Redesigning a nanobody against Listeria alanine--tRNA ligase

The target is alanine--tRNA ligase from Listeria, possibly a single domain of it: MPQKIEQLQQELRDIRRENDSLQAKLASAASDDIFSSAEEIDGIKVIHKQVNAKDMASLRQFADNWKDKKIGGVLVLGAVSDEKVNLIAAVSKDAIEQNLHAGKIIKEVAALCGGNGGGKPDLAQAGGKNPDQLAAALNAVPSIVQKLK

The starting nanobody, numbered sequentially rather than by an antibody scheme: QVQLVESGGGSVQAGGSLRLSCAASGNTFSIFSMGWFRQGPGKEREGVASIGNNLFFIYYTDSVKGRFTISQDNAKNTIYLQMNSLKPEDTAMYFCAGSRNPLLPTLRPEDYDYWGRGTQVTVSS

All structures and binding effects here are computer predictions, not measurements.

1. The first round is N53R+L55F+F56Y, all in the binder's CDR2. Asn53 only grazes target Asn52, Leu55 makes a backbone hydrogen bond to it, and Phe56 pairs backbones with it while resting against target Ile34, Val51 and Phe62. The resulting complex is likely tighter than the starting one, so this becomes the running best. Phe55 adds target Leu26, Tyr56 now sits against target Ala27, Ala30, Ala53 and Phe62, and binder Tyr59 reaches target Asp33. Better coverage of a nonpolar helix face may explain the gain, though no single replacement can take the credit.

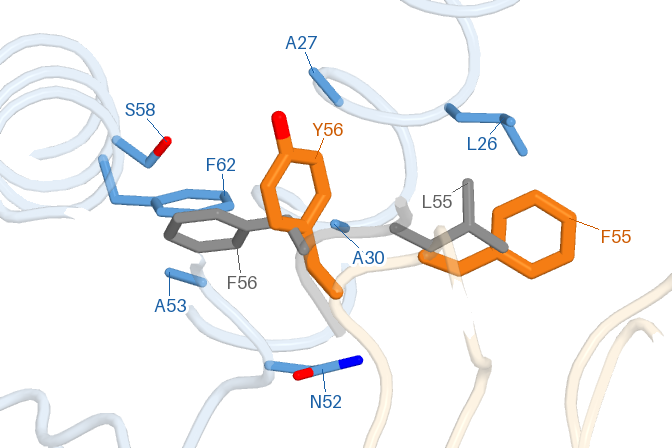
F56Y and L55F near target Leu26, Ala27, Ala30, Asn52 and Phe62, with old side chains gray, new ones orange and target residues blue. Only one of the repeated predictions is pictured each time, with dashes for its possible hydrogen bonds; the discussion ignores those that don't recur across predictions.

2. Next comes Y56M+F57K. Binder Tyr56 occupies the patch of alanines and Phe62, while its neighbor Phe57 lies on target Ala29, Ala30 and Asp33. Modeling suggests that the pair greatly loosens binding compared with the running best. No reliable pose emerges, so there are no new contacts to read. Losing two adjacent rings from a mostly nonpolar surface is a plausible cause.

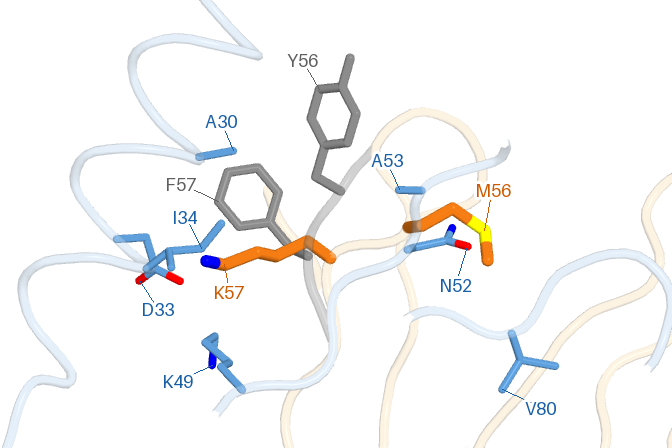
Y56M and F57K overlaid on the earlier pose, near target Ala30, Asp33, Ile34 and Asn52.

3. R53A removes a long, charged CDR2 side chain that only brushes target Asn52. The predicted interface binds much worse, and arginine stays. Binder Ala53 has no lasting contact, the pose shifts, and Tyr56 loses touch with target Ala53. The arginine's slight contact doesn't explain so large an effect; it may help indirectly, through loop shape or charge.

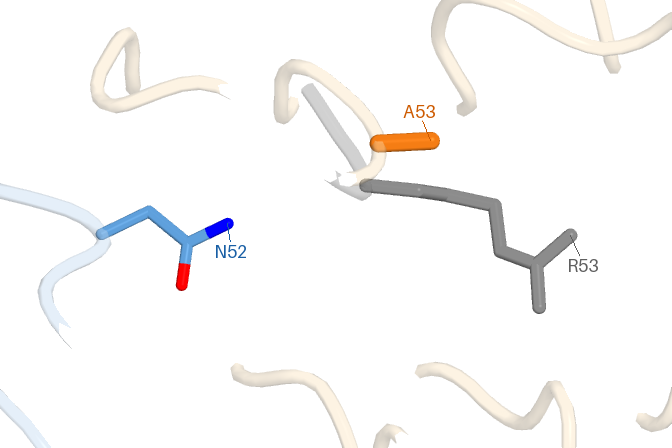
R53A beside target Asn52.

4. G52S+R53N+Y56D changes three binder residues around target Asn52: Gly52 bonds to it through the backbone, Arg53 skims it, and Tyr56 pairs with it while covering the nonpolar patch. The variant is expected to lose a great deal of affinity and is dropped. It has no dependable pose. Burying aspartate among alanines and a phenylalanine should be costly, but the other two replacements may contribute.

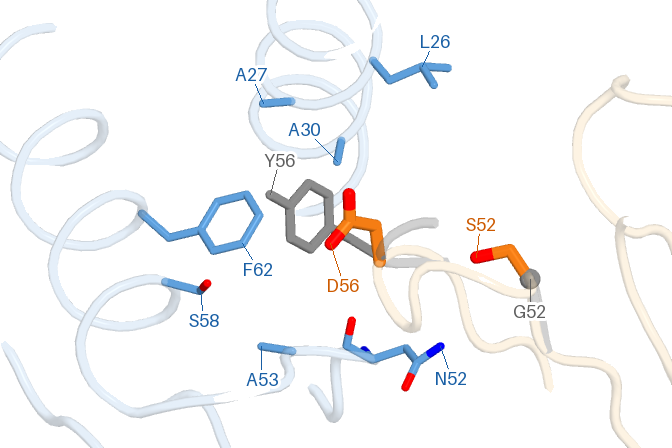
Y56D and G52S overlaid on the earlier pose, near target Ala27, Ala30, Asn52 and Phe62.

5. This round tests G52S alone, adding a small side chain where the binder's backbone hydrogen bonds to target Asn52. The complex is likely far looser than with the running best, and its arrangement is uncertain. Glycine permits backbone shapes and close approaches that serine finds harder, which may matter in this version of the binder.

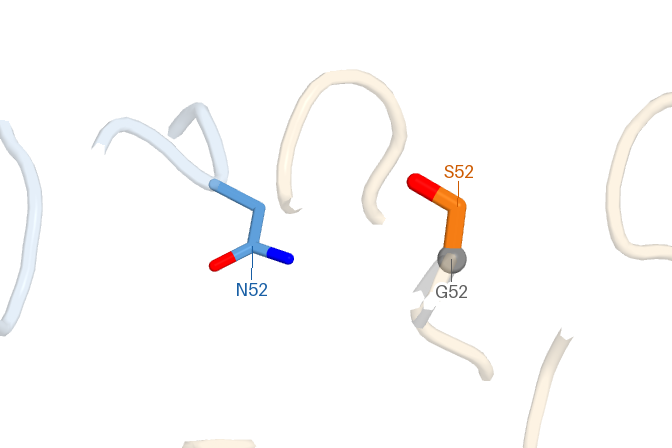
G52S overlaid on the earlier pose, beside target Asn52.

6. Y56R swaps out the binder ring that touches target Ala27, Ala30, Ala53 and Phe62. The modeled result is much weaker binding, so tyrosine remains. The binder finds no convincing placement. Arginine is large enough, but its charged tip is probably a poor match for these nonpolar neighbors.

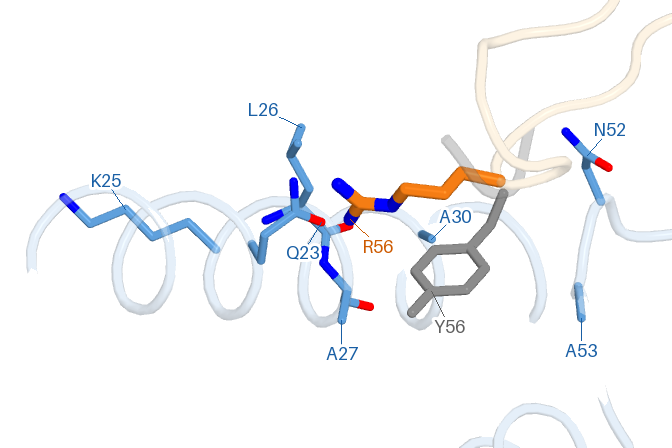
Y56R overlaid on the earlier pose, near target Leu26, Ala27, Ala30 and Asn52.

7. F29S+L104R moves to the binder's other loops, Phe29 in CDR1 and Leu104 in CDR3, neither of which contacts the target consistently. The interface is predicted to bind better, and this is the new running best. Binder Ser29 still makes no regular contact, but Arg104 forms a salt bridge with target Asp33. That charge pair is the likeliest explanation, although the two replacements aren't tested separately.

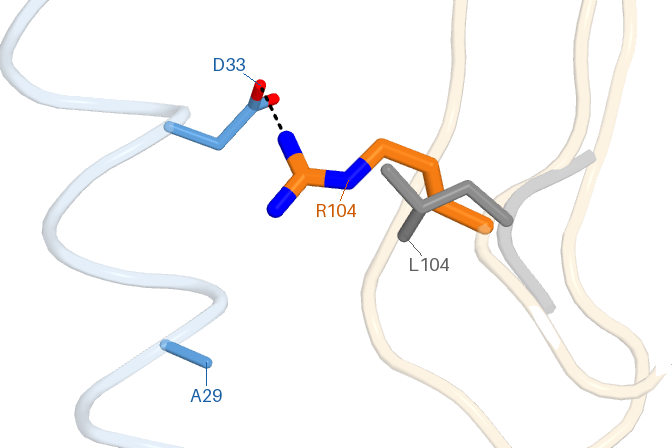
L104R near target Ala29 and Asp33.

8. F55Y adds a hydroxyl to the binder ring that leans on target Leu26, at a position whose backbone bonds to target Asn52. The variant should keep about the affinity of the running best, and Phe55 is retained. Tyrosine makes the same two contacts, so its hydroxyl apparently neither finds a partner nor gets in the way.

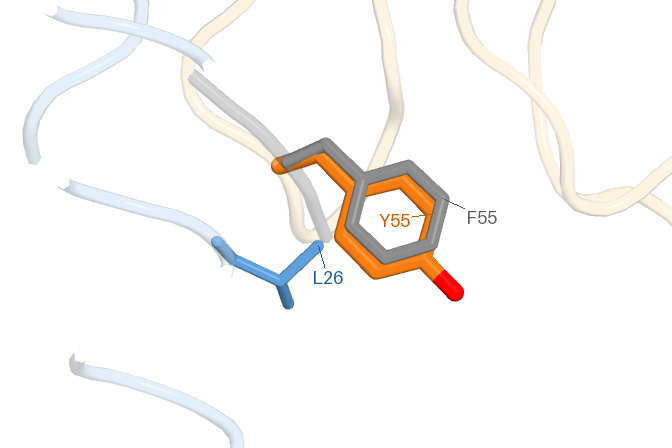
F55Y beside target Leu26.

9. In I51D+F55M, the outgoing binder residues are Ile51, which rests against target Asn52, and Phe55, which covers target Leu26. The complex is likely about as tight as with the running best, which stays in place. Met55 still covers Leu26, and Asp51 hydrogen bonds to Asn52. A backbone bond to that asparagine also passes from binder Gly52 to Arg53. It looks like an even exchange, with methionine standing in for the ring.

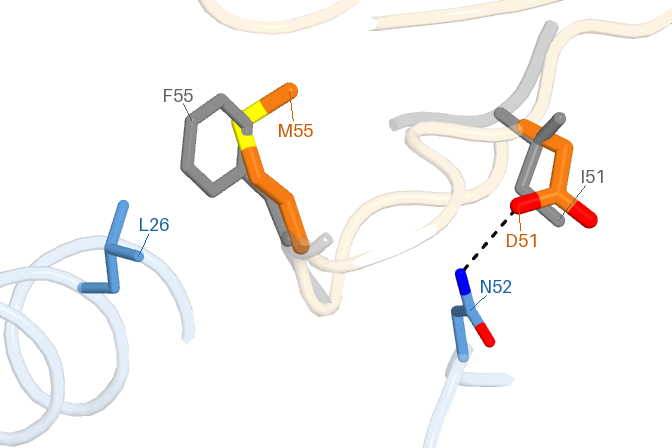
F55M and I51D near target Leu26 and Asn52.

10. S29F+G52S+Y56F restores the CDR1 phenylalanine where Ser29 has no stable contact. It also replaces binder Gly52 and Tyr56, both backbone partners of target Asn52, the latter lying on target Ala27, Ala30 and Phe62. The model suggests essentially unchanged binding, and the set isn't adopted. Both backbone links survive, and Phe56 keeps the patch while adding target Leu26 and Ala53, so the hydroxyl seems dispensable. Serine at 52 is tolerated here, unlike in round 5. Arg104 or the accompanying replacements may compensate, but the contacts don't settle it.

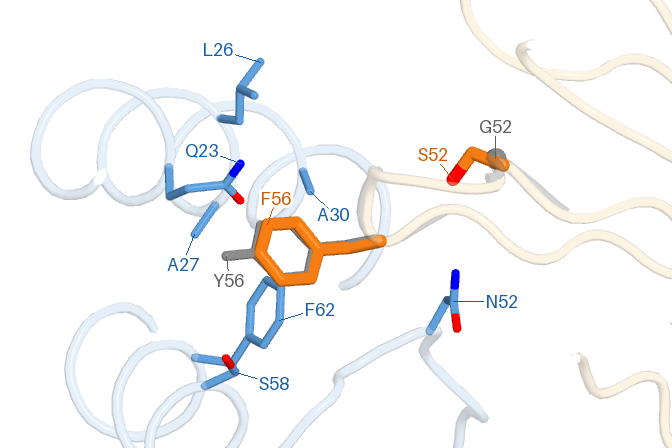
Y56F and G52S near target Leu26, Ala27, Ala30, Asn52 and Phe62.

11. F55L+I58Y+R104Y touches three binder sites. Phe55 meets target Leu26, Arg104 pairs with target Asp33, and Ile58 lies along target Gln50, Val51 and Asn52 with a backbone bond to Lys49. The computed interface binds far worse, with no trustworthy pose, and the variant is discarded. Tyrosine cannot form the salt bridge and may be too bulky at 58, though the blame can't be divided.

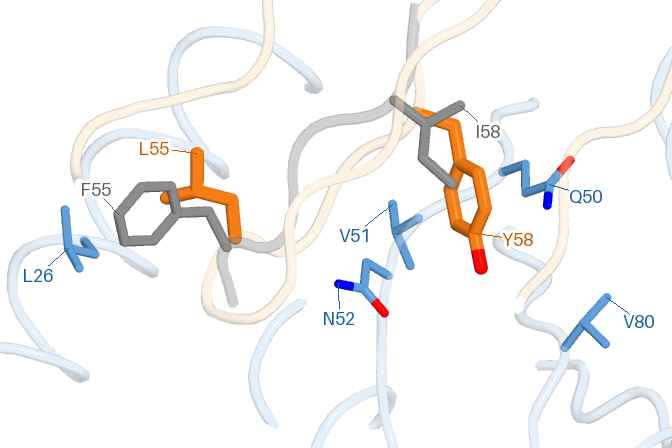
I58Y and F55L near target Leu26, Gln50, Val51 and Asn52.

12. Y56Q puts a neutral, polar side chain in place of the binder ring on target Ala27, Ala30 and Phe62. The variant is predicted to lose affinity sharply, so it goes no further. Its pose is unresolved. Since glutamine fares as badly as arginine did, avoiding charge is apparently not enough, and the site probably wants a broad nonpolar ring.

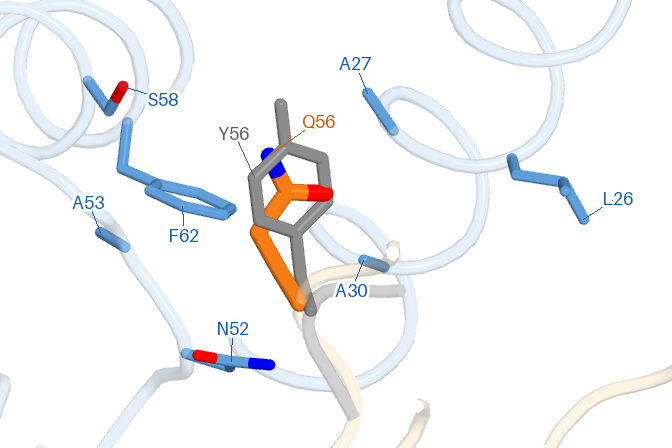
Y56Q near target Leu26, Ala27, Ala30, Asn52 and Phe62.

13. F57R+Y59H alters two binder neighbors of target Asp33. Phe57 touches it and target Ala30, while Tyr59 both presses against it and hydrogen bonds to it. The complex is likely much looser than with the running best, and no clear pose forms. A positive charge near aspartate sounds attractive, but Arg104 already supplies one, and the pair may sacrifice both nonpolar packing and the tyrosine's bond.

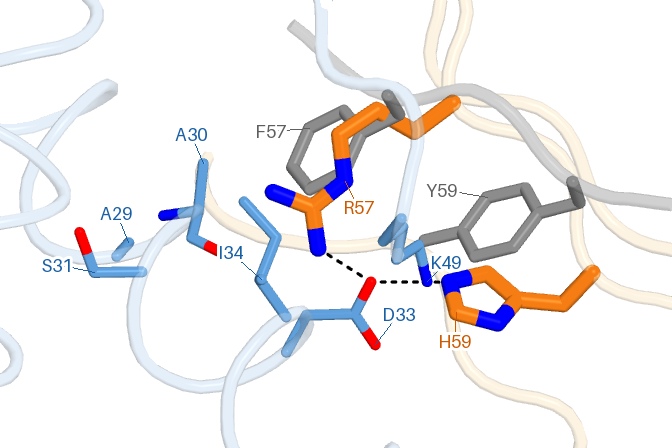
F57R and Y59H near target Ala29, Ala30, Asp33 and Ile34.

14. R53N+Y56F+F57E replaces the binder's Arg53, at the fringe of target Asn52, Tyr56 on the nonpolar patch, and Phe57 on target Ala30 and Asp33. The prediction is a large loosening of binding, so none is kept. Phe56 stays against target Phe62, but Glu57 touches only Asp33, putting like charges together. Binder Tyr59 stops packing there, and backbone bonds from binder Ile58 to target Lys49 and binder Gly66 to target Ala136 disappear. A new salt bridge from binder Arg19 to target Glu83 evidently doesn't compensate. Glutamate is the main suspect, though losing Arg53 may also hurt.

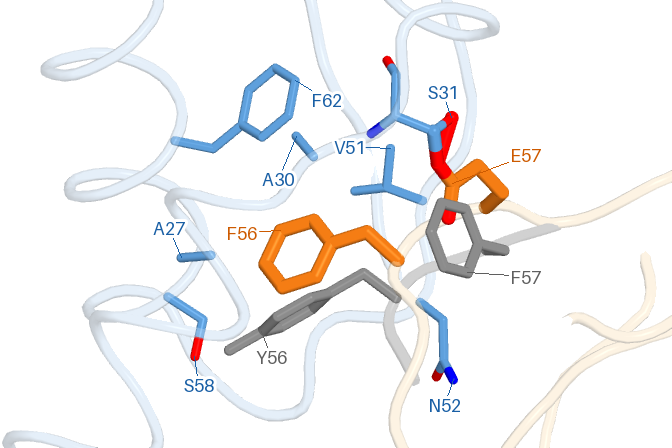
Y56F and F57E near target Ala27, Ala30, Val51, Asn52 and Phe62.

15. F57S, on its own, trades the binder ring over target Ala30 and Asp33 for a small polar group. The modeled interface binds worse, and serine is passed over. Ser57 hydrogen bonds to Asp33 but leaves Ala30, and the backbone bonds to target Lys49 and Ala136 are lost again. One hydrogen bond seems a poor exchange for nonpolar bulk that may help seat the binder.

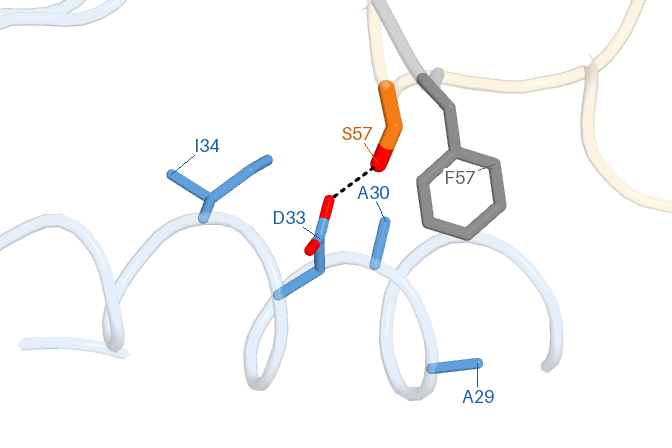
F57S near target Ala29, Ala30, Asp33 and Ile34.

16. F57L tries a branched aliphatic side chain at the same binder position, where phenylalanine meets target Ala30 and Asp33. The variant is expected to gain affinity and becomes the running best. Leu57 keeps both contacts and adds target Ile34, while binder Phe55 picks up target Ala30. Leucine probably fits this helical surface more closely than a flat ring does.

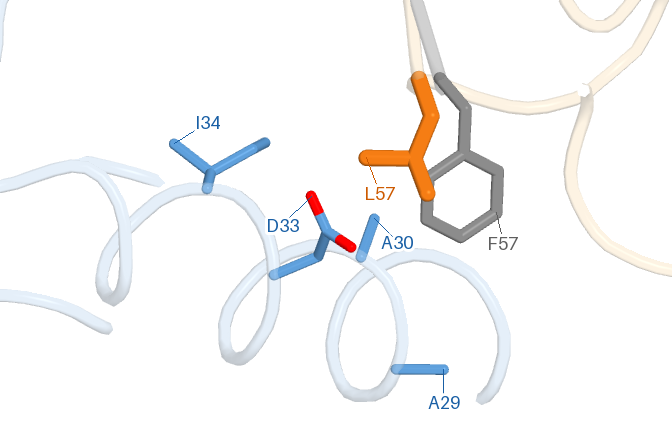
F57L near target Ala29, Ala30, Asp33 and Ile34.

17. I51K+I58V changes two binder isoleucines: Ile51 against target Asn52, and Ile58 along target Lys49 through Asn52. The complex is likely far looser than with the running best, so both isoleucines stay. Locally little looks amiss, since Val58 keeps the same partners and Lys51 adds a hydrogen bond to Asn52. Elsewhere, binder Asn74 gains a bond to target Asp82, but binder Tyr56, Gly66 and Gln72 lose target Ala53, Ala136 and Asn52, respectively. The cost may come from disturbing these surrounding contacts.

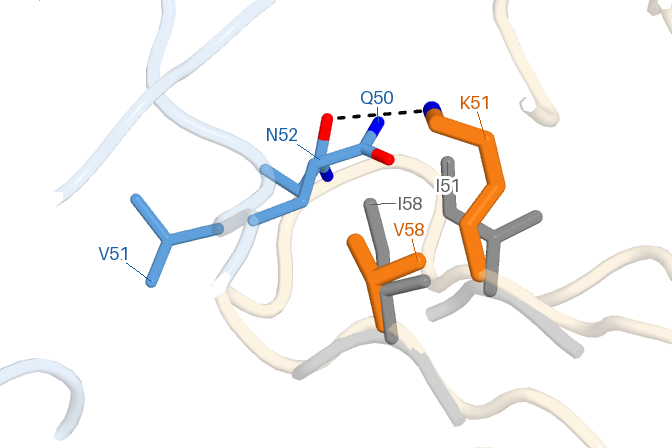
I58V and I51K near target Gln50, Val51 and Asn52.

18. I51V+G52D+I58T replaces three binder residues that all touch target Asn52, with Ile58 also running along the preceding strand. Modeling points to far weaker binding than the running best, and the variant is set aside. It yields no credible pose. Aspartate may crowd the glycine's space, and threonine offers less nonpolar surface than isoleucine, but their effects can't be separated.

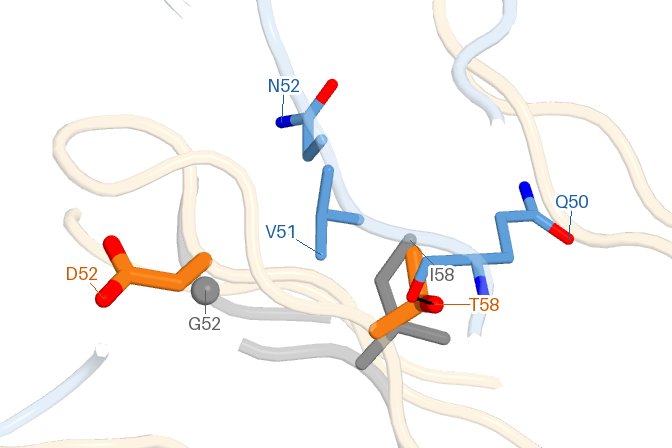
I58T and G52D near target Gln50, Val51 and Asn52.

The best design overall comes from round 16 and carries F29S+N53R+L55F+F56Y+F57L+L104R. It is predicted to bind far better than the starting nanobody, with a confidently modeled interface.

Its sequence is: QVQLVESGGGSVQAGGSLRLSCAASGNTSSIFSMGWFRQGPGKEREGVASIGRNFYLIYYTDSVKGRFTISQDNAKNTIYLQMNSLKPEDTAMYFCAGSRNPLRPTLRPEDYDYWGRGTQVTVSS

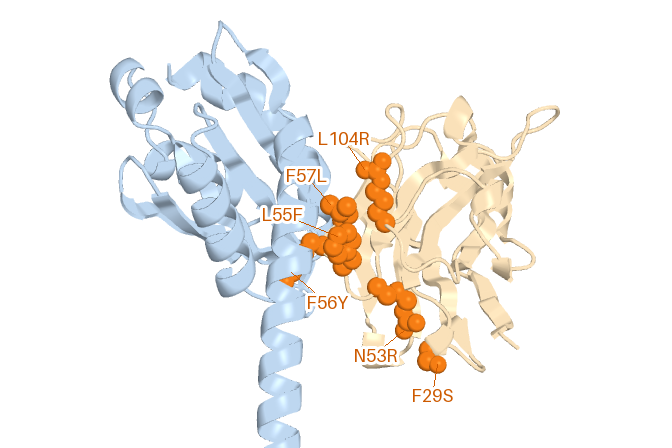
The final complex, with the target pale blue, the binder pale orange and side chains that differ from the start as orange spheres.

So what does this target want? The predictions favor a CDR2 that lays nonpolar side chains on the helical surface from target Leu26 to Ile34 while bonding through its backbone to target Lys49 and Asn52. Binder position 56 does best with an aromatic ring against target Ala27, Ala30 and Phe62. Position 57 prefers leucine to phenylalanine, and position 55 accepts phenylalanine, tyrosine or, in the combination tested, methionine over target Leu26. Target Asp33 is well served by the binder's Tyr59 hydrogen bond and Arg104 salt bridge.

Around target Asn52, the models favor keeping binder Arg53 and Ile58, with glycine the safest choice at 52 and isoleucine a sound one at 51, although aspartate there is tolerated alongside Met55. The binder's framework also contributes: Tyr60, Ile70 and Gln72 bond to target Gln50 or Asn52, Arg19 pairs with target Glu83 and Asp132, and Gly66 bonds to target Ala136. None of these framework positions is varied, so their importance is inferred from contacts alone. The predictions argue against charged or polar replacements for the nonpolar side chains at 56 and 57, and against gaining one local hydrogen bond at the expense of the backbone links around it.